The target is an HTH DNA binding domain protein from unclassified Caudoviricetes.

Target sequence: MSKQTEIDKLKRRIETLVYENKFLKRENDRLVKKNERMRKKEEQRMKKAEEEEKKELAYFIKQQRTSLDLTRAELARSIGVSSSRLLNYEKGEGRLEGMKEVSEKINDFRKGKNKR

Starting nanobody, numbered sequentially along the chain: QVQLVESGGGLVQAGGSLRLSCAVSGRTSSLKSYGWFRQAPGKEREFVAGIVLKNNLEYVADSAKGRFTISRDNAKNSVYLQMDSLKPEDTALYYCAAGTRSRPTRIGEPSEYDYWGQGTQVTVSS

Modelled complex:
Amino acid sequence: MSKQTEIDKLKRRIETLVYENKFLKRENDRLVKKNERMRKKEEQRMKKAEEEEKKELAYFIKQQRTSLDLTRAELARSIGVSSSRLLNYEKGEGRLEGMKEVSEKINDFRKGKNKR
Amino acid sequence: QVQLVESGGGLVQAGGSLRLSCAVSGRTSSLKSYGWFRQAPGKEREFVAGIVLKNNLEYVADSAKGRFTISRDNAKNSVYLQMDSLKPEDTALYYCAAGTRSRPTRIGEPSEYDYWGQGTQVTVSS
Repeated sequence: MSKQTEIDKLKRRIETLVYENKFLKRENDRLVKKNERMRKKEEQRMKKAEEEEKKELAYFIKQQRTSLDLTRAELARSIGVSSSRLLNYEKGEGRLEGMKEVSEKINDFRKGKNKR
Repeated sequence: QVQLVESGGGLVQAGGSLRLSCAVSGRTSSLKSYGWFRQAPGKEREFVAGIVLKNNLEYVADSAKGRFTISRDNAKNSVYLQMDSLKPEDTALYYCAAGTRSRPTRIGEPSEYDYWGQGTQVTVSS
């Protein structure tokens, strides 16, 4: 096999590898963009789910206060939170973690009240 | 697929207490809520209490005015309704219900529940 024939083989192999590298770079860029799009969609889904959970907790907080026949001030005092925070939570306006904590306190308060 | 059997009803004097039980059997893994409802003769079915399984928050209807408590025992697949300070107005057929949906703002709606028990009678005499 001549040296020129070997050089020609290597040139064709280099051209193939260059083409494959360009293809892989292009495919990598496509996957990066796809992943960013999926991340943004998941972020939107999580945000929507959080707002829905706040609405559910606001409903729970208000419904339980009225079923206990308590004013906002009475319930707030009983579970150790401010009346203004409780009002905001009944409107669905607050941090999700705080609304969850208050909901659990209301649950526990009702159970303690009925265990006598 | 899911079966609910209520027990614990009966005749009780006003001011007394009863504890209703609901034994849940079948494919319970799909369940997301439990509820207690009641129906007096000539009246519509009324929500009494419910529990949402994802967060264990317990809902008690305004008409109970703090006299009733719902609870759940996961190990026994059972749901309970503790009724205290009973009044003649509490006289009704009490139903246990279970749903496959997680919509807490609709926990008081009968259409939210897919499975129903046969009911247990509670009669409160004056």

All structures and binding effects here are computed predictions, with no experimental measurement behind them.

How does mutating the binder's Thr105 to Ser change predicted binding?

Result: It erodes predicted binding severely. Thr105, in CDR3, rests against target Tyr59. Serine keeps the hydroxyl and drops only a methyl group, yet the design cannot be placed reliably on the target, so no new contacts explain the loss. The starting design remains the reference, the best so far and the base for further mutations.

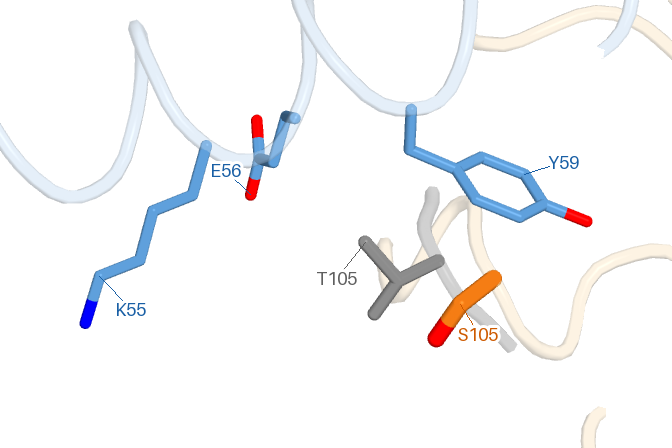
Thr105 to Ser near target Lys55, Glu56 and Tyr59, with the old side chain gray, the new one orange and target residues blue. Throughout, dashed lines are the polar contacts of just the one model drawn; the discussion ignores those that don't recur across predictions.

What's the verdict on mutating the binder's Glu58 to Leu?

Result: Unfavourable, with much weaker predicted binding. Glu58, in CDR2, forms salt bridges with target Arg110 and Lys111 and packs against target Asn107. Leucine cannot pair with those charges, and no dependable binding mode emerges. The starting design, which stays the reference, may rely on these bridges.

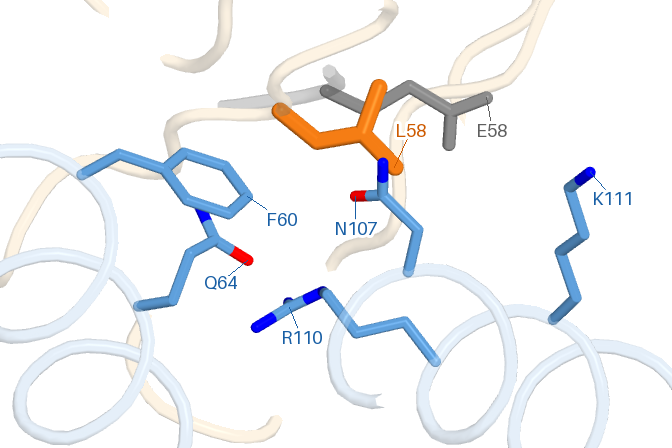
Glu58 to Leu beside target Asn107, Arg110 and Lys111.

Would Asn55 to Leu, Glu58 to Leu and Pro104 to Ser together help or hurt the binder?

Result: Help, the prediction says. Asn55 only grazes target Leu57, whereas Leu55 packs against it and target Glu53. Leu58 gives up the salt bridges but stays against target Asn107. In CDR3, Ser104 replaces proline's packing on target Glu56 with backbone and side-chain hydrogen bonds. Nearby, binder Lys54 moves its salt bridge from target Glu56 to Glu53, and binder Asn56 gains a hydrogen bond to target Glu104.

The new contacts plausibly offset the lost bridges, though no single mutation can take the credit. This design becomes the reference.

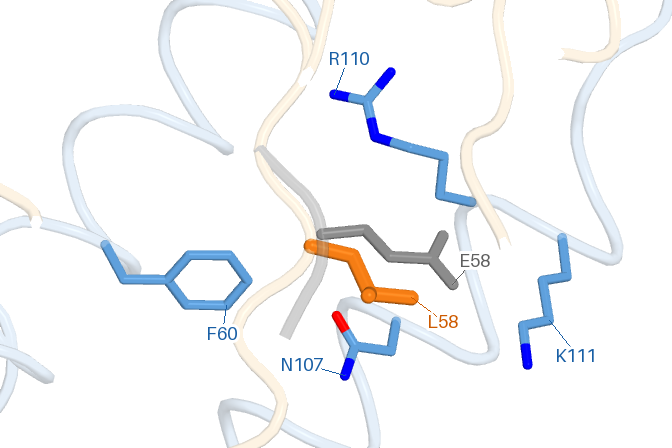
Glu58 to Leu with target Phe60, Asn107, Arg110 and Lys111.

Following Leu55 to Tyr, how does the binder compare with the reference?

Result: It is predicted to bind worse. Tyrosine keeps the packing on target Glu53 and Leu57, hydrogen-bonds to that glutamate and reaches target Lys100. Among shifts elsewhere, however, binder Asn56 loses its bond to target Glu104, and binder Val60 loses contacts with target Ser67 and Arg110. Accommodating the larger ring may cost more than it brings. Leu55 stays.

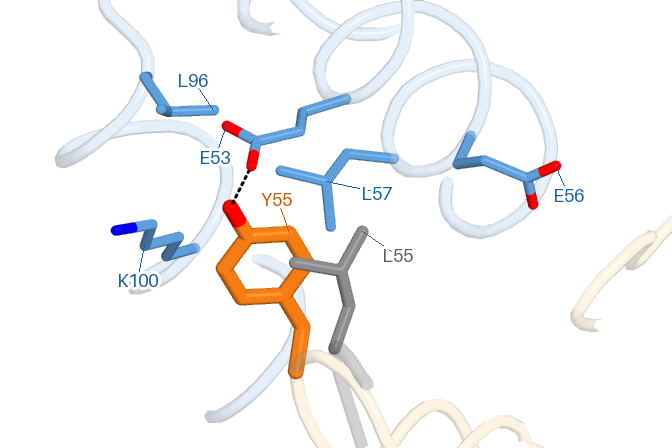
Leu55 to Tyr among target Glu53, Leu57 and Lys100.

Is the effect of the binder mutations Leu55 to Asp, Leu57 to Ile and Thr105 to Pro on predicted affinity positive, negative, or null?

Result: Strongly negative, with no convincing modelled complex. In the reference, these residues pack against target Glu53 and Leu57, Phe60, and Tyr59, respectively. Aspartate would bring a like charge near target Glu53, while isoleucine alters shape and proline constrains the backbone. Any could contribute, and none is kept.

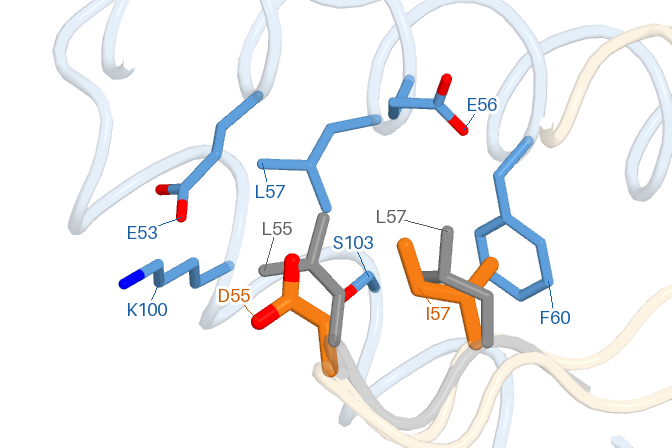
Leu55 to Asp and Leu57 to Ile, laid onto the reference pose near target Glu53, Leu57 and Phe60.

What does mutating the binder's Leu57 to Phe do to predicted binding?

Result: It sharply erodes predicted binding. Binder Leu57 sits against target Phe60. An aromatic partner might seem a natural match, but the design finds no reliable placement. This suggests the site needs leucine's shape as well as its hydrophobicity, and leucine is retained.

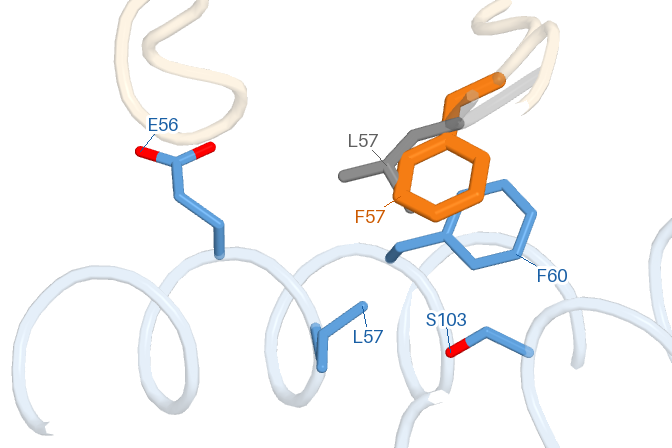
Binder Leu57 to Phe near target Leu57, Phe60 and Ser103.

What's the verdict on combining Tyr59 to Met, Arg103 to His and Ser104 to Lys in the binder?

Result: Unfavourable, with far weaker binding expected and no trustworthy pose. Binder Tyr59 lies against target Tyr59, Phe60 and Gln63, while Arg103 brushes target Glu56 and Ser104 hydrogen-bonds to it. Lysine could in principle pair with that glutamate, but losing the broad ring or the small hydroxyl may matter more. The reference stands.

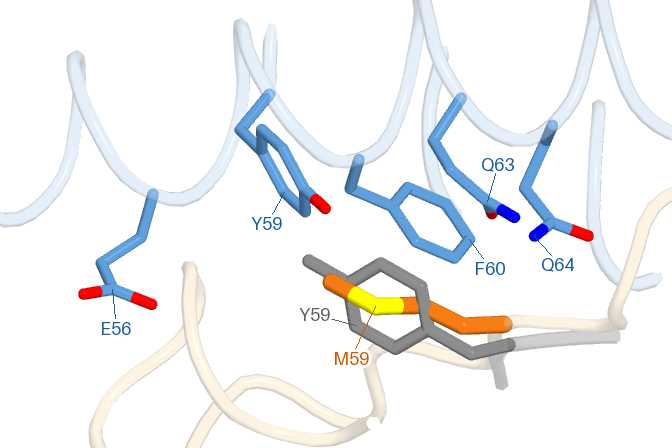
Binder Tyr59 to Met, laid onto the reference pose beside target Tyr59, Phe60 and Gln63.

Would the binder's Ser104 to Phe and Thr105 to Ser help or hurt the interaction?

Result: Hurt, and badly, by prediction. Phe104 keeps the backbone bond to target Glu56, loses the side-chain bond, and packs against target Tyr59, Phe60 and Gln63. Ser105 still touches target Tyr59. Meanwhile the binder's own Tyr59 loses its packing on target Tyr59 and Phe60, suggesting that the new ring competes for the same surface. The pair is dropped.

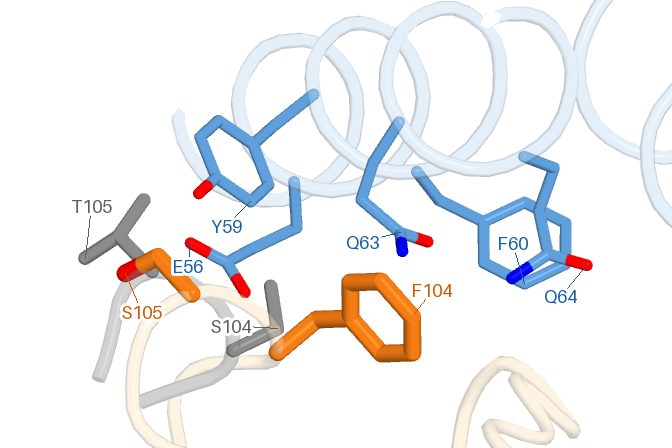
Ser104 to Phe and Thr105 to Ser with target Glu56, Tyr59, Phe60 and Gln63.

After Leu58 to Glu and Ser104 to Leu, how does the binder compare with the reference?

Result: It is predicted to bind far worse, and its position is uncertain. Glutamate might restore the original salt bridges where Leu58 packs on target Asn107, but Leu104 cannot reproduce serine's side-chain bond to target Glu56. That loss is a plausible cause, though it is not isolated here. The reference is unchanged.

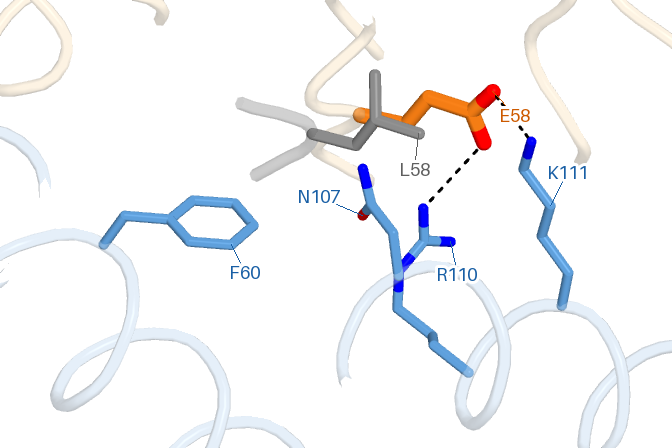
Leu58 to Glu near target Asn107, Arg110 and Lys111.

Is the effect of the binder's Leu57 to Gln on computed affinity positive, negative, or null?

Result: Negative by a wide margin, with no settled complex predicted. Glutamine would put a polar amide against target Phe60. Together with the phenylalanine result, this suggests a need for a nonpolar side chain of leucine's dimensions. Binder Leu57 stays.

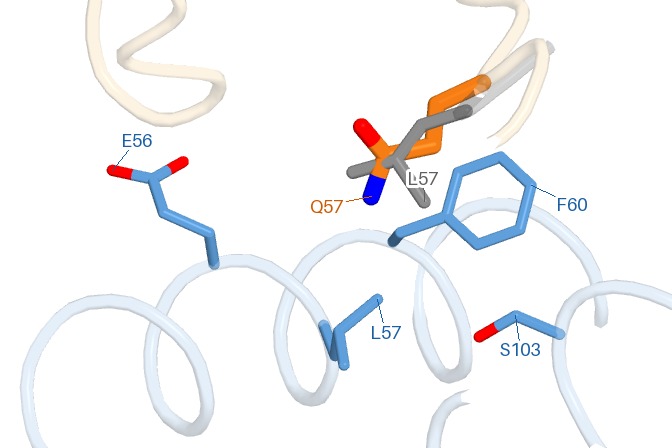
Binder Leu57 to Gln beside target Glu56, Leu57 and Phe60.

How do Lys54 to Asn, Leu58 to Ile and Ser104 to Leu in the binder change predicted binding?

Result: They erode it greatly, leaving no credible modelled pose. Asparagine cannot form Lys54's salt bridge to target Glu53, isoleucine reshapes the side chain facing target Asn107, and leucine lacks the hydroxyl that bonds to target Glu56. Their contributions cannot be separated, and all are discarded.

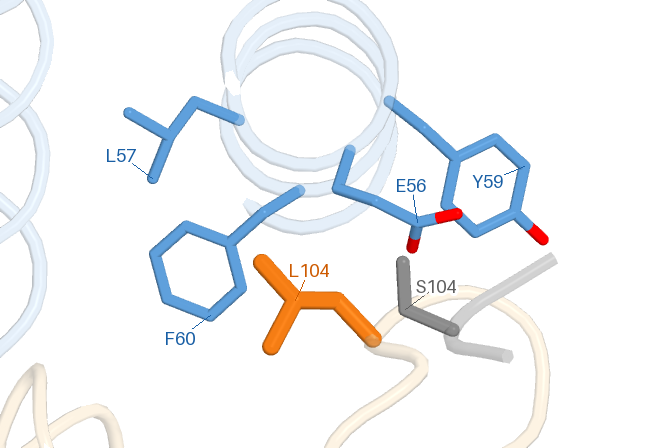
Ser104 to Leu near target Glu56, Tyr59 and Phe60.

What's the verdict on the binder mutations Leu55 to Lys, Leu58 to Glu and Tyr59 to Val?

Result: Very unfavourable for predicted binding, with the arrangement unresolved. Charges replace the leucines that pack against target Glu53, Leu57 and Asn107, and valine is probably too short to span target Tyr59, Phe60 and Gln63. Any new charge pairing apparently fails to compensate. The reference holds.

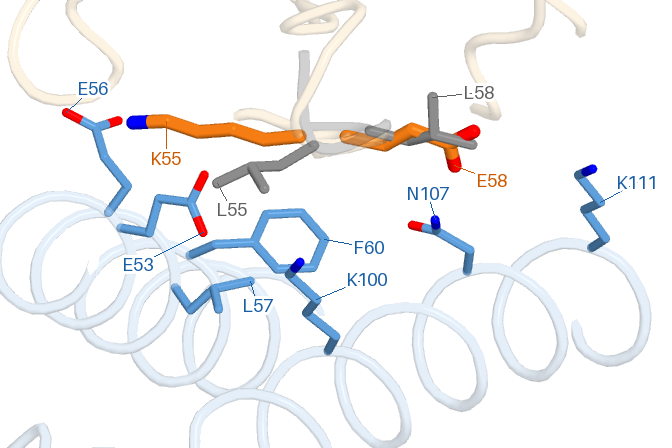
Leu55 to Lys and Leu58 to Glu, laid onto the reference pose near target Glu53, Leu57, Asn107 and Lys111.

Would Thr105 to Ser help or hurt the current reference binder?

Result: Help, according to the prediction. Serine packs against target Tyr59 as threonine does. In the binder's framework, Lys65 gains a hydrogen bond to the backbone of target Ser67, while Val60 and Ala61 lose theirs to that residue and Val60 leaves target Arg110. These exchanges do not clearly explain the gain. The same mutation is very harmful in the starting design, so its predicted effect depends on the surrounding sequence. Ser105 joins the reference.

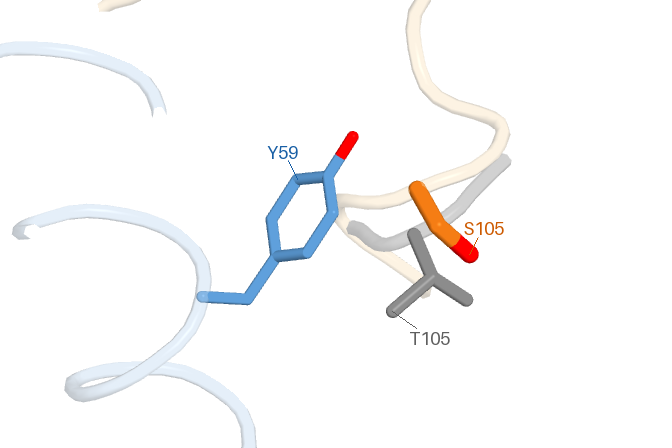
Thr105 to Ser beside target Tyr59.

Following Leu55 to Asn and Leu58 to Pro, how does the binder compare with the reference?

Result: It is expected to bind much worse, with no reliable pose. Leu55 now packs against target Glu53, Leu57 and Lys100, and Leu58 against target Asn107. Polar asparagine probably weakens the first patch, and proline may distort the CDR2 backbone. Both leucines stay.

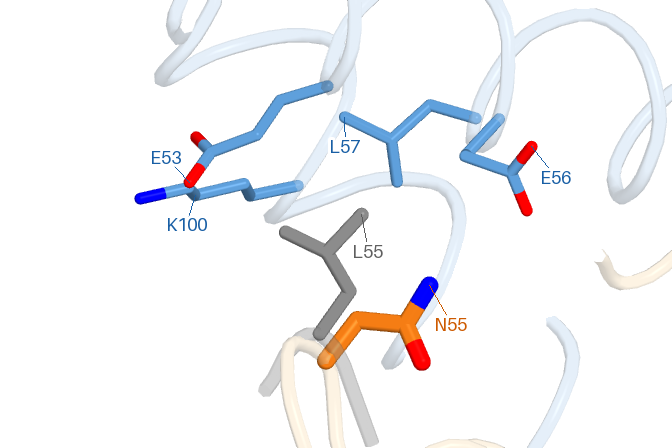
Leu55 to Asn, laid onto the reference pose among target Glu53, Leu57 and Lys100.

Is the effect of the binder's Leu53 to Trp and Glu112 to Leu on predicted affinity positive, negative, or null?

Result: Positive, as computed. Neither position 53 in CDR2 nor 112 in CDR3 holds a lasting target contact before or after, and binder Phe68 loses a backbone hydrogen bond to target Asn114. The contacts therefore do not explain the improvement, although an indirect effect on loop shape is possible. Both mutations enter the reference.

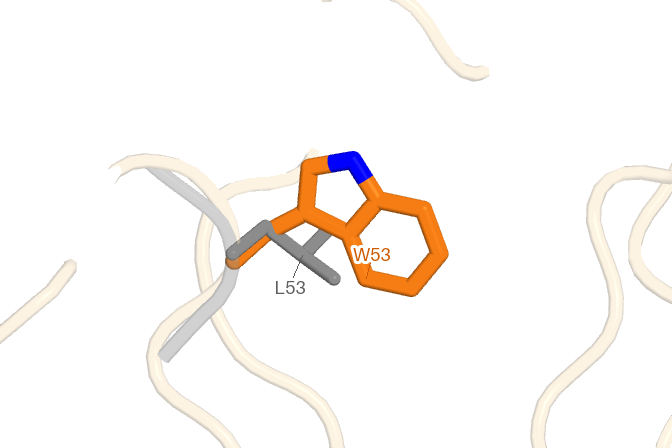
Leu53 to Trp, with no target residue close enough to be drawn.

How does the binder's Tyr59 to His alter predicted binding?

Result: It erodes predicted binding. Histidine keeps the contact with target Phe60 but loses target Tyr59 and Gln63, although binder Phe68 regains its bond to target Asn114. The smaller, more polar ring seems to cover this patch less well, so tyrosine is kept.

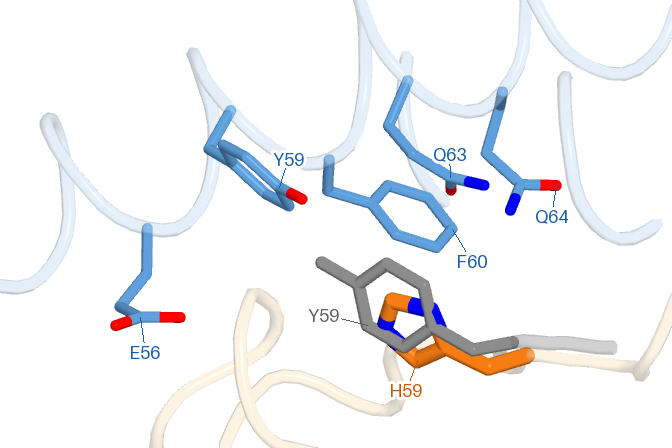
Binder Tyr59 to His with target Tyr59, Phe60 and Gln63.

What's the verdict on Leu55 to Pro with Asn56 to Arg in the binder?

Result: Unfavourable, with much weaker modelled binding. Arg56 turns asparagine's hydrogen bond with target Glu104 into a salt bridge and keeps the backbone bond to target Asn107. Pro55 still touches target Glu53 and Leu57 but no longer Lys100, and binder Lys54 loses its bridge to target Glu53. A disturbed loop may outweigh the new charge pair. Neither mutation is kept.

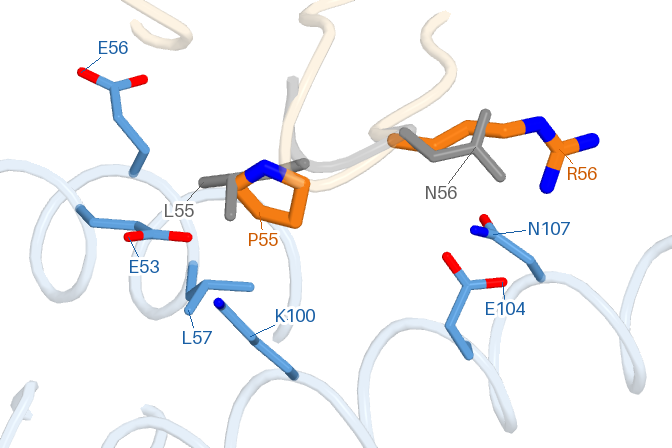
Leu55 to Pro and Asn56 to Arg near target Glu53, Lys100, Glu104 and Asn107.

Would the binder's Leu58 to Ser and Tyr59 to Trp help or hurt the interaction?

Result: Hurt, with a large predicted loss. Ser58 hydrogen-bonds to target Arg110 but gives up leucine's packing on target Asn107 and backbone bond to target Gln64. Trp59, despite its size, keeps only target Phe60 of tyrosine's partners. Contacts with target Lys100, Glu104 and Asn114 also disappear, suggesting a broader shift in fit. The reference stands.

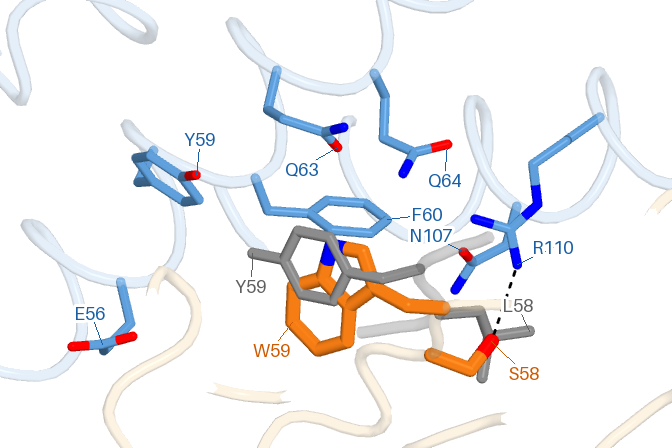
Binder Leu58 to Ser and Tyr59 to Trp with target Tyr59, Phe60, Gln64, Asn107 and Arg110.

The best design overall carries Leu53 to Trp, Asn55 to Leu, Glu58 to Leu, Pro104 to Ser, Thr105 to Ser and Glu112 to Leu. It is predicted to bind far better than the start, with a confidently modelled interface.

Final sequence: QVQLVESGGGLVQAGGSLRLSCAVSGRTSSLKSYGWFRQAPGKEREFVAGIVWKLNLLYVADSAKGRFTISRDNAKNSVYLQMDSLKPEDTALYYCAAGTRSRSSRIGEPSLYDYWGQGTQVTVSS

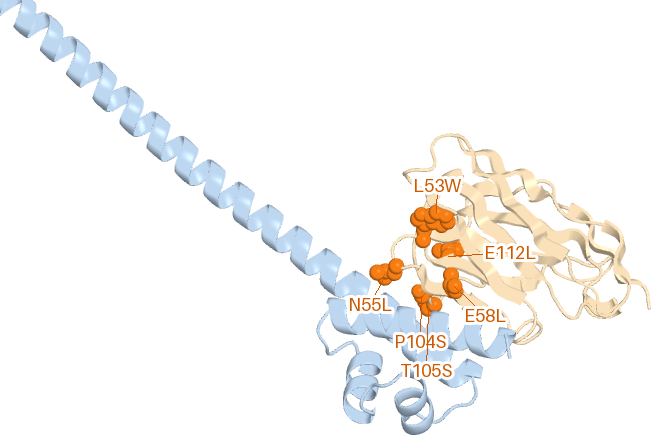
The whole final complex, with the target pale blue, the binder pale orange and side chains that differ from the start as orange spheres.

The predictions favour a binder whose CDR2 carries the interface with closely fitting side chains. Single mutations give the clearest support for binder Leu57 against target Phe60, binder Tyr59 across target Tyr59, Phe60 and Gln63, and binder Leu55 against target Glu53, Leu57 and Lys100. Around these, binder Lys54 offers a positive charge to target Glu53, Asn56 an amide to target Glu104, and Leu58 a nonpolar surface to target Asn107.

In CDR3 they favour small hydroxyl residues, with Ser104 bonding to target Glu56 and Ser105 resting on target Tyr59. Framework Lys65 and Thr69 add hydrogen bonds to target Ser67 and Asn114, while binder Trp53 and Leu112 are favoured as a pair for reasons the contacts do not reveal.

On the binder, the predictions argue against aromatic bulk at 55 or 57, a polar residue at 57, and replacing Tyr59. Large residues at 104 and prolines in CDR2 also fare poorly, though they appear only in combinations. Finally, Leu58 and Ser105 are favoured only alongside other mutations, since each alone sharply weakens the starting design's predicted binding.